Substitutions in a minibinder against ribonuclease VapC

The starting design was a 64-residue minibinder, a loop followed by two helices, set against the bacterial ribonuclease VapC. Nothing was assayed: all structures and effects on binding were predicted by a model.

Target sequence: MQARGLIDTGAILALLDADDRWHERCREAFESLRLPLATTPAILAEVFHLLGDHPRDVAATWRFLRSGAVTLLPVTDADSGAMEALMKRYRDRPMDFADATLVHLAEREKLTTILTVDHADFETYRIGKRKRFRVVPTR

Starting binder: MSRRRSSGSGSRRRSEEEILRIIIRAYEHFLEKELPNVPPEGEEAEQLERFRRRYKELKRELAQ

Backbone model:
């Protein structure tokens, strides 16, 4: 299934937690987007790291991840040079590896929409040379 | 990110049922918007049918 947008760590956590300040806006954005949304194993590692190990939390997260609304796309050795270049380009922020996988995936998969709560970063990042992300939800 | 929260059996946070409701609403909206515009055959039609099947499965899971 071809992905229609991207989703990052913060948005996933916001969707999972009804008390998150971004919950309602992420839910509304998610409910209005074309499916599926793509993410990467690096993002999942961040999600589970921040989530912790409580069985209820792990189960809810897997329910979301295996729902079909999200697709997990690979990042392999063939992608490593591009990700190194991205992290070098944004070294002054800095860009973390998980963000690099999403920005690279946007170029590789020709995606522009990202569901995130990190507006500052994704409004700064570019896809390829100059293309901007469509960042949802809006501030 | 970390907030001091009492663990409670009544919390809606990180609940399978709550996330399932959100997913189902997203499916309903997506399917409603896409179904009228998809040709009856081809790769796009096959993908949409997989989404319809998954949607029905998710609704059954919520009903349990």
């Amino acid at each position: 299934m071809q992905a229609r947008g991207l989703i990052d760590t913060g948005a996933i956590l916001a969707l999972l937690d009804a008390d998150d300040r971004w919950h309602e806006r992420c839910r509304e954005a998610f409910e209005s987007l074309r499916l599926p949304l793509a993410t990467t194993p690096a993002i999942l590692a961040e999600v589970f790291h921040l989530l912790g190990d409580h069985p209820r939390d792990v189960a809810a997260t897997w329910r979301f991840l295996r729902s079909g609304a999200v697709t997990l796309l690979p990042v392999t050795d063939a992608d490593s040079g591009a990700m190194e270049a991205l992290m070098k380009r944004y070294r002054d922020r800095p860009m973390d590896f998980a963000d690099a996988t999403l920005v690279h995936l946007a170029e590789r998969e020709k995606l522009t929409t990202i569901l995130t709560v990190d507006h500052a970063d994704f409004e700064t990042y570019r896809i390829g040379k100059r293309k901007r992300f469509r960042v949802v939800p809006t501030r | 990110m970390s907030r001091r929260r009492s663990s409670g059996s009544g919390s809606r946070r990180r609940s399978e049922e709550e996330i399932l409701r959100i997913i189902i609403r997203a499916y309903e909206h997506f399917l409603e918007k896409e179904l009228p515009n998809v040709p009856p055959e081809g790769e796009e039609a096959e993908q949409l049918e997989r989404f319809r099947r998954r949607y029905k499965e998710l609704k059954r899971e919520l009903a349990q």

Helix 1 laid I19, I22, I23, A26, Y27 and F30 along a largely nonpolar strip including target L16, F30, L35 and F64. Helix 2 added contacts alongside, and salt bridges reached target D17, R34 and R63. This design was the first baseline. Below, residues belong to the binder unless assigned to the target.

The first mutant combined L20P, F30H and L58I. F30 had rested on target R34 and L35, while the leucines only grazed the target. Predicted affinity decreased sharply, and no reliable pose emerged. Proline, which disrupts helices, was the likeliest cause.

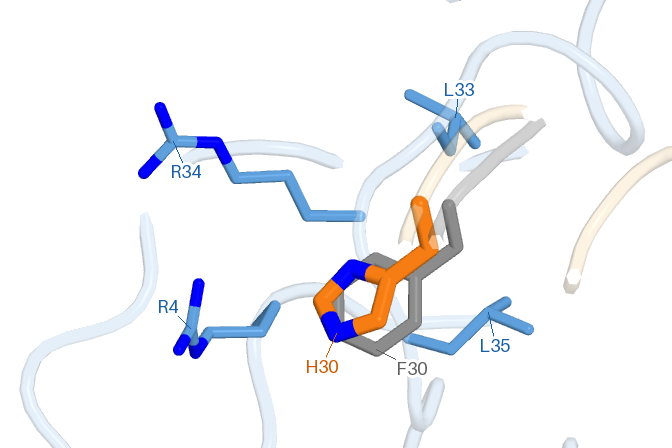
F30H near target R34 and L35, with the old side chain gray, the new one orange and target residues blue. Dashes in these pictures mark polar contacts in a single prediction; the description keeps to bonds found in a majority of the models.

Next came L20F, R25Q and F51M, at residues that had met target R63, E31 and L35, respectively. The mutant ranked far worse and could not be placed with confidence. A ring may have been too bulky at position 20.

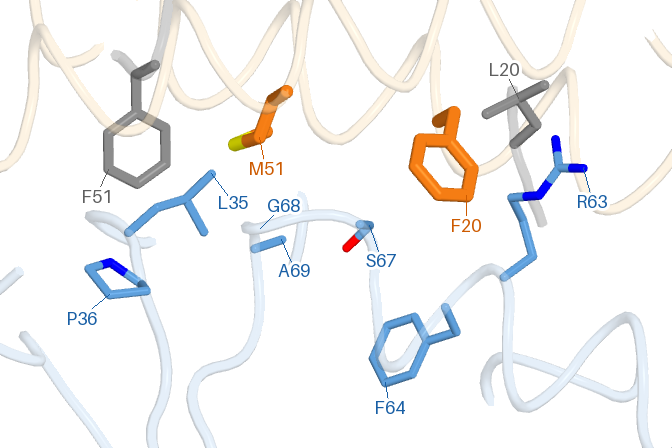
F51M and L20F laid onto the earlier pose, near target L35, P36 and R63.

S11W, I19E and Q47I altered a free loop residue, an isoleucine against target L16 and F64, and a glutamine against target M1. The predicted effect was strongly negative. The pose became uncertain, plausibly because burying glutamate in a nonpolar patch is costly.

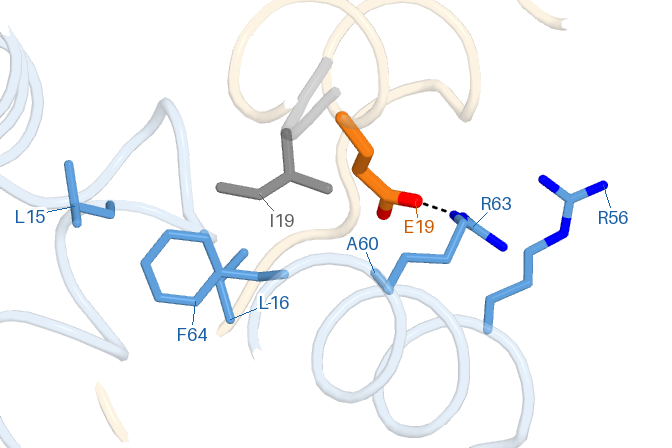
I19E beside target L15, L16 and F64.

G8S, S15P, R25K and F51M followed. S15 had brushed target A60, R25 had touched target E31, and F51 had covered target M1, L35 and P36. Predicted affinity increased, and all four entered the baseline. P15 lay against target R56 and A60, K25 kept its contact, and M51 held target M1 and L35. The loop lost its hold on target L16, while R13 gained a backbone hydrogen bond with target R56. Proline often suits a helix's first turn and may have helped, though it was not tested alone.

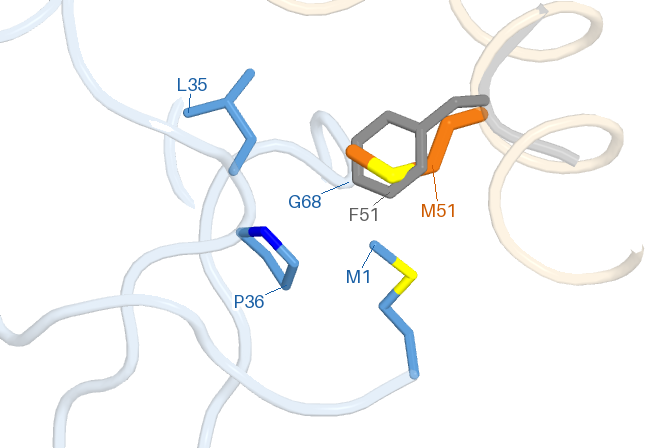
F51M beside target M1, L35 and P36.

Among E16T, E17R and K33R, the first replaced a residue lying on target A59 and A60, and the last one skimming target S32. This mutant ranked better and became the baseline. T16 touched target A60 and R63, R33 hydrogen-bonded to the backbone of target S32, and R17 found no lasting partner. The compact threonine or the new hydrogen bond could explain the gain.

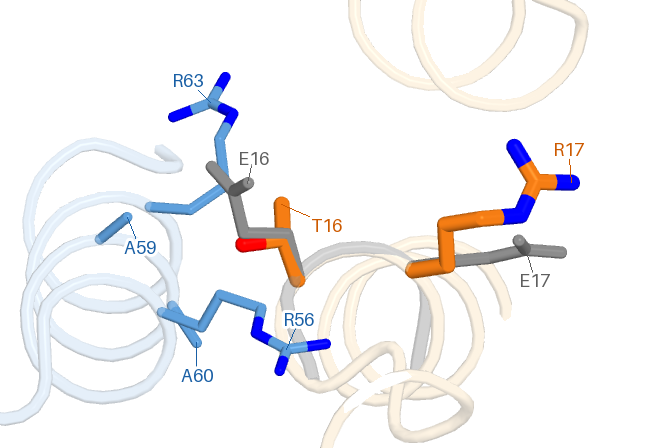
E16T and E17R near target A59, A60 and R63.

P15N, H29R, R33E and V38I changed the proline on target R56 and A60, two residues bonded to the backbone of target E31 and S32, and a noncontacting valine. They were predicted to impair binding greatly, leaving no dependable pose. Glutamate cannot donate arginine's hydrogen bond, which may have contributed.

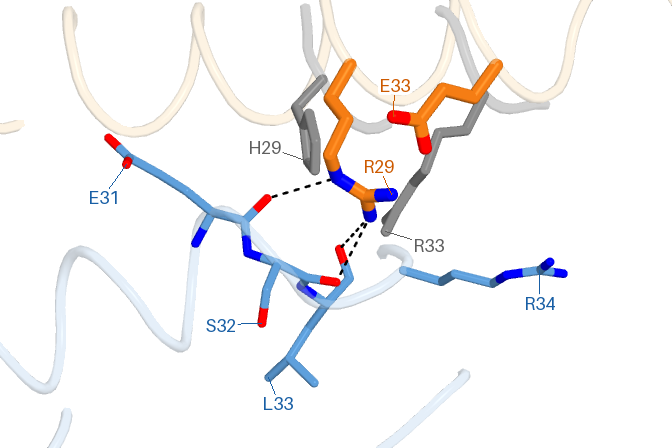
H29R and R33E beside target E31, S32 and R34.

Another mutant carried R4E, R5K, I23M and E44Q. R5 and E44 had formed salt bridges with target D57 and R4, and I23 had sat on target F64 and S67. It was far inferior by the score, with its placement unresolved. Losing a branched side chain at 23, or disturbing the charge pairs, might have been responsible.

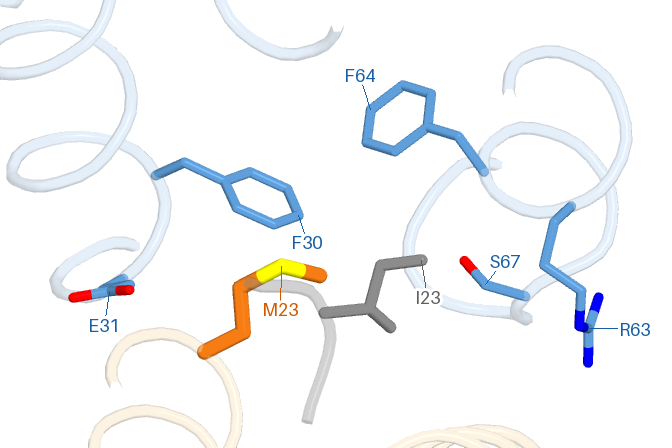
I23M laid onto the earlier pose, near target F30, F64 and S67.

G10E, A26V, F30D and L58E came together. A26 had nestled against target F30 and E31, and binder F30 against target R34 and L35. Predicted affinity decreased steeply, and no clear pose remained. Valine may have crowded a tight spot, and aspartate is a poor partner for leucine.

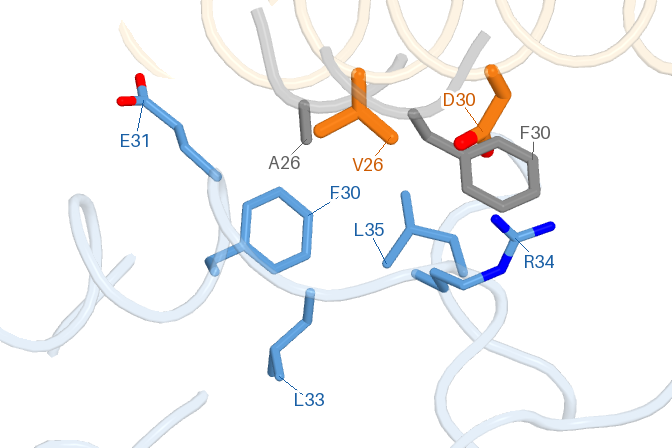
A26V and F30D near target F30, E31, R34 and L35.

P15N and H29R were then paired with R13E, which replaced an arginine bonded to target R56 and D57. The mutant ranked worse. E13 had no steady partner, and N15 kept target R56 but lost A60. These losses probably outweighed a new salt bridge from R29 to target E31.

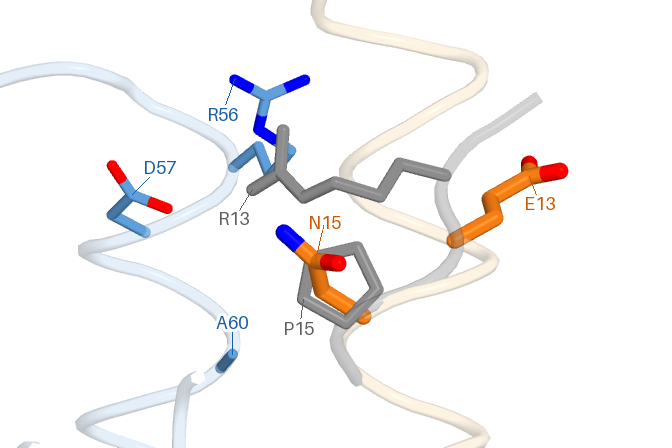
P15N and R13E beside target R56, D57 and A60.

I22L, E34R and E44K altered an isoleucine on target R27 and F30 and glutamates paired with target R34 and R4. The predicted effect was heavily negative, with no trustworthy pose. The charge reversals likely turned attraction into repulsion, obscuring any effect of leucine.

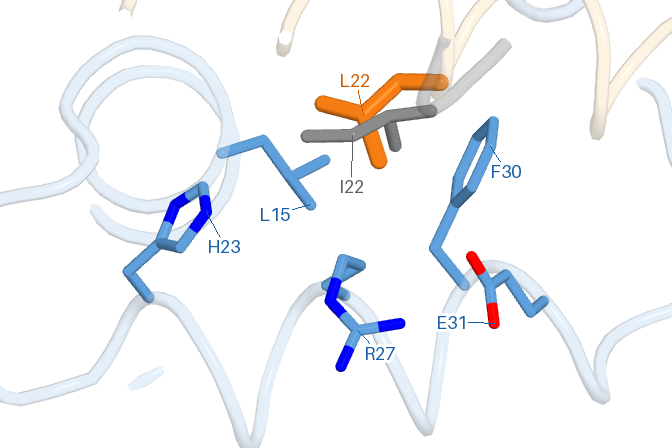
I22L beside target R27 and F30.

The next set was F30Y, M51R, R54L and E61D. F30 and M51 had both touched target L35, R54 had bonded to the backbone of target R66, and E61 had paired with target R63. The mutant ranked far worse and lacked a convincing pose. Placing charge beside target L35 and removing a hydrogen-bond donor were both plausible costs.

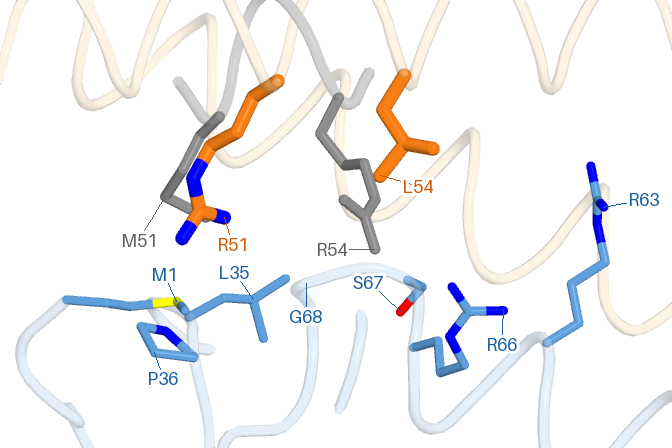
M51R and R54L near target L35, R66 and S67.

Y27D, F30L and R54E replaced the ring on target L35 and two residues bonded to the backbone of target S67 and R66. Predicted affinity decreased greatly, and the arrangement was uncertain. Carboxylates at 27 and 54 presumably could not supply the hydrogens that backbone carbonyls accept.

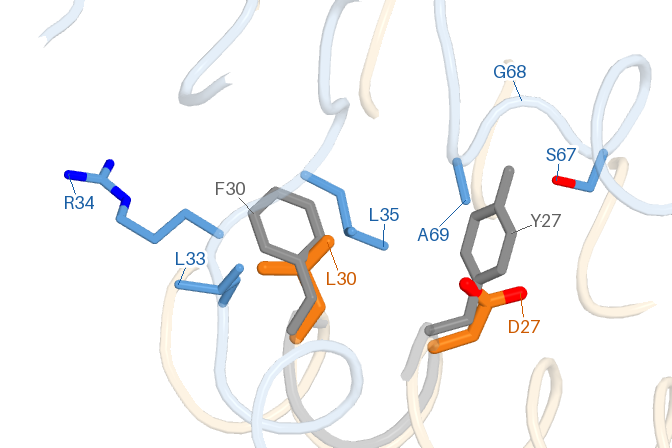
F30L and Y27D laid onto the earlier pose, near target L35 and S67.

R5T, P15F and R33T affected contacts with target D57, A60 and S32, respectively. The result was much inferior by the score and had no reliable pose. Threonine probably lacked the reach of either arginine, and phenylalanine may have fitted poorly at the helix start.

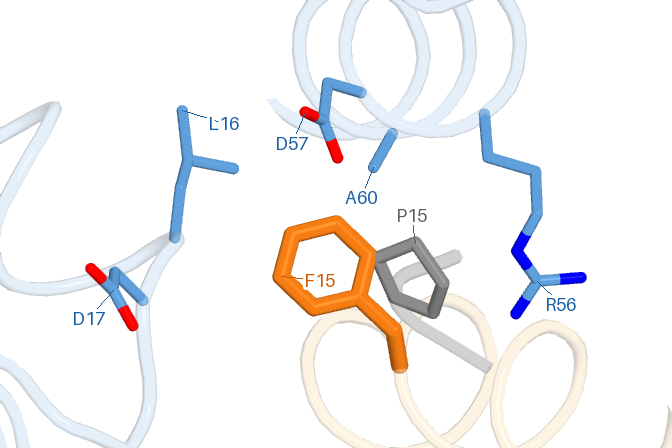
P15F near target R56, D57 and A60.

R4F, R5N, T16A and H29Y came next. R5 had paired with target D57, T16 had touched target A60 and R63, and H29 had bonded to target E31. The mutant ranked far worse. F4 reached target L50 and R14 met target A18 and H23, but positions 5, 15 and 16 lost their contacts and Y29 lacked the hydrogen bond. The new loop contacts apparently could not compensate for releasing the helix start.

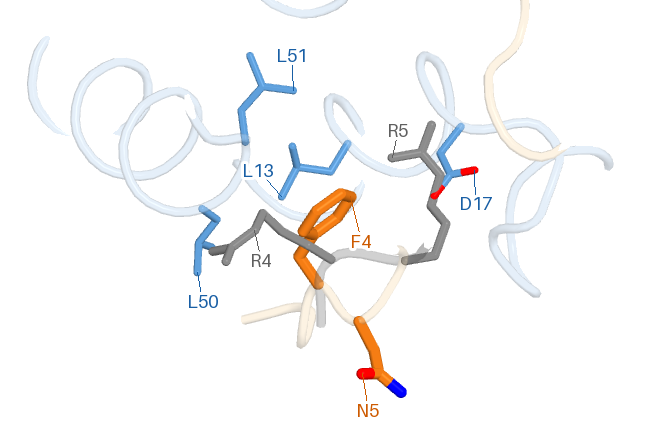
R4F and R5N near target L50 and L51, with the old binder laid onto the new pose.

H29N, F30H and R52A changed a histidine on target E31 and S32, the ring on target R34 and L35, and a noncontacting arginine. The predicted effect was positive, and all three joined the baseline. N29 kept the backbone bond to target E31, while H30 preserved the ring's packing and added a hydrogen bond to the backbone of target L35. That dual role may explain the gain, and suggests F30H was not the first mutant's main problem.

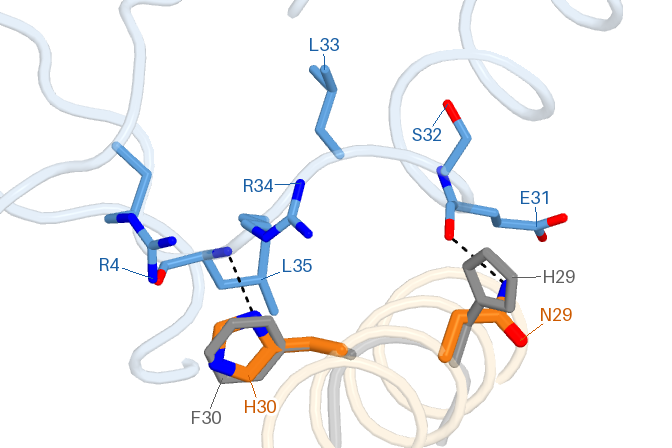
F30H and H29N beside target E31, R34 and L35.

In R4S, I23V, H30N and A52L, the contacting residues were I23, on target F64 and S67, and H30, on target R34 and L35. Predicted affinity was essentially unchanged, so the baseline stayed. V23 also reached target F30, and N30 bonded to the backbone of target L33 and L35. Losses elsewhere, including the salt bridge from E34 to target R4, may have offset these additions.

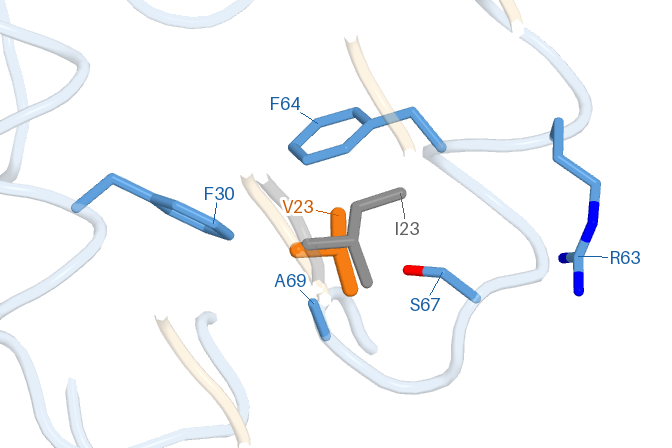
I23V beside target F30, F64 and S67.

R12Y, R13E and R33N replaced arginines that had paired with target D57, grazed target R56 and bonded to target S32, respectively. They were predicted to impair binding. Y12 leaned on target R56, but E13 and N33 made no lasting contact, suggesting that arginine's charge and length mattered.

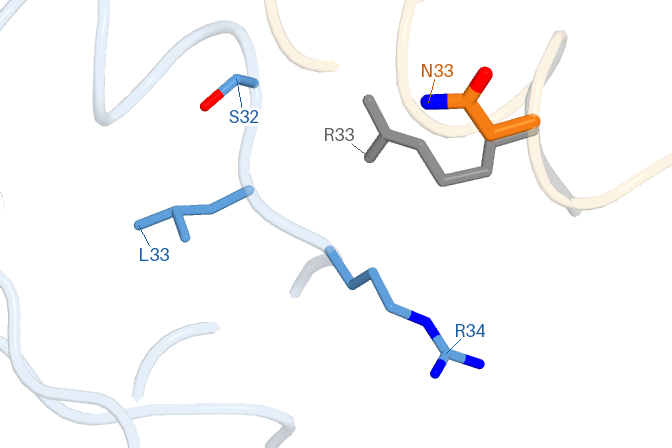
R33N near target S32, L33 and R34.

M1H, P15W, I23H and Q47W changed the free first residue and side chains touching target A60, F64 and M1, respectively. The mutant ranked far worse, with no credible pose. Bulky tryptophans or a polar ring against target F64 could each have been at fault.

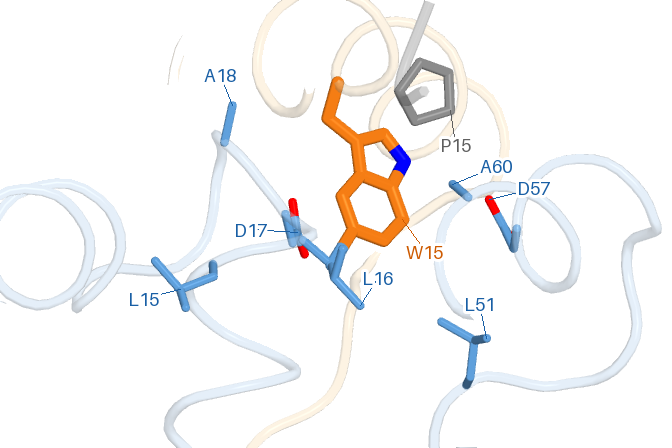
P15W near target L16, D57 and A60.

P15F, L20I and I22A altered packing against target A60, R63 and F30, respectively. The predicted effect was strongly negative, and the pose was unresolved. Alanine probably left a gap, and an aromatic residue at 15 was again suspect.

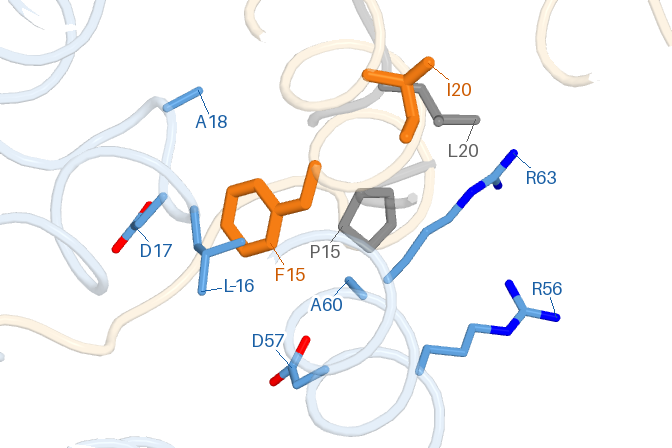
P15F and L20I near target R56, A60 and R63.

The best design carried G8S, S15P, E16T, E17R, R25K, H29N, F30H, K33R, F51M and R52A. It ranked far better than the start, with a confidently predicted interface.

Final binder: MSRRRSSSSGSRRRPTREILRIIIKAYENHLERELPNVPPEGEEAEQLERMARRYKELKRELAQ

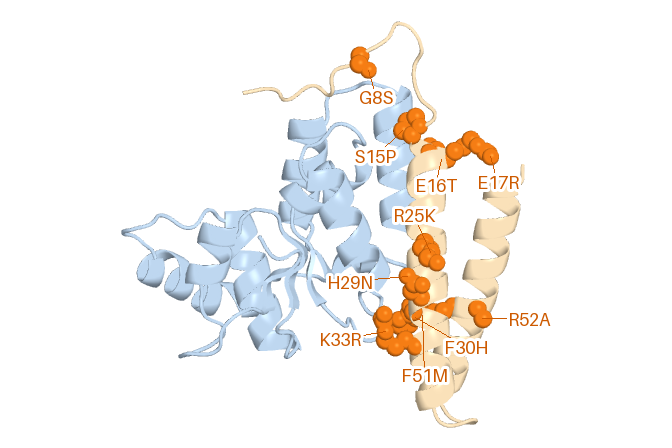
The final complex, with the target pale blue, the binder pale orange and the changed side chains as orange spheres.

Because substitutions came in groups, each position's preference remained an inference. The predictions favored a helix with branched nonpolar residues at 19, 22 and 23 and a small one at 26, covering target L15, L16, F30 and F64. Compact P15 and T16 suited target A60, while L20 and M51 packed against target R63 and L35.

Around that core, they favored hydrogen bonds to the target backbone from Y27, N29, R33, R54 and histidine or asparagine at 30. Charges were best matched, with glutamates at 34 and 61 facing target R4, R34 and R63, and a loop arginine near target D57. The predictions argued against proline within helix 1 beyond its start, aromatic bulk at 15, charge on the nonpolar strip and reversed salt bridges.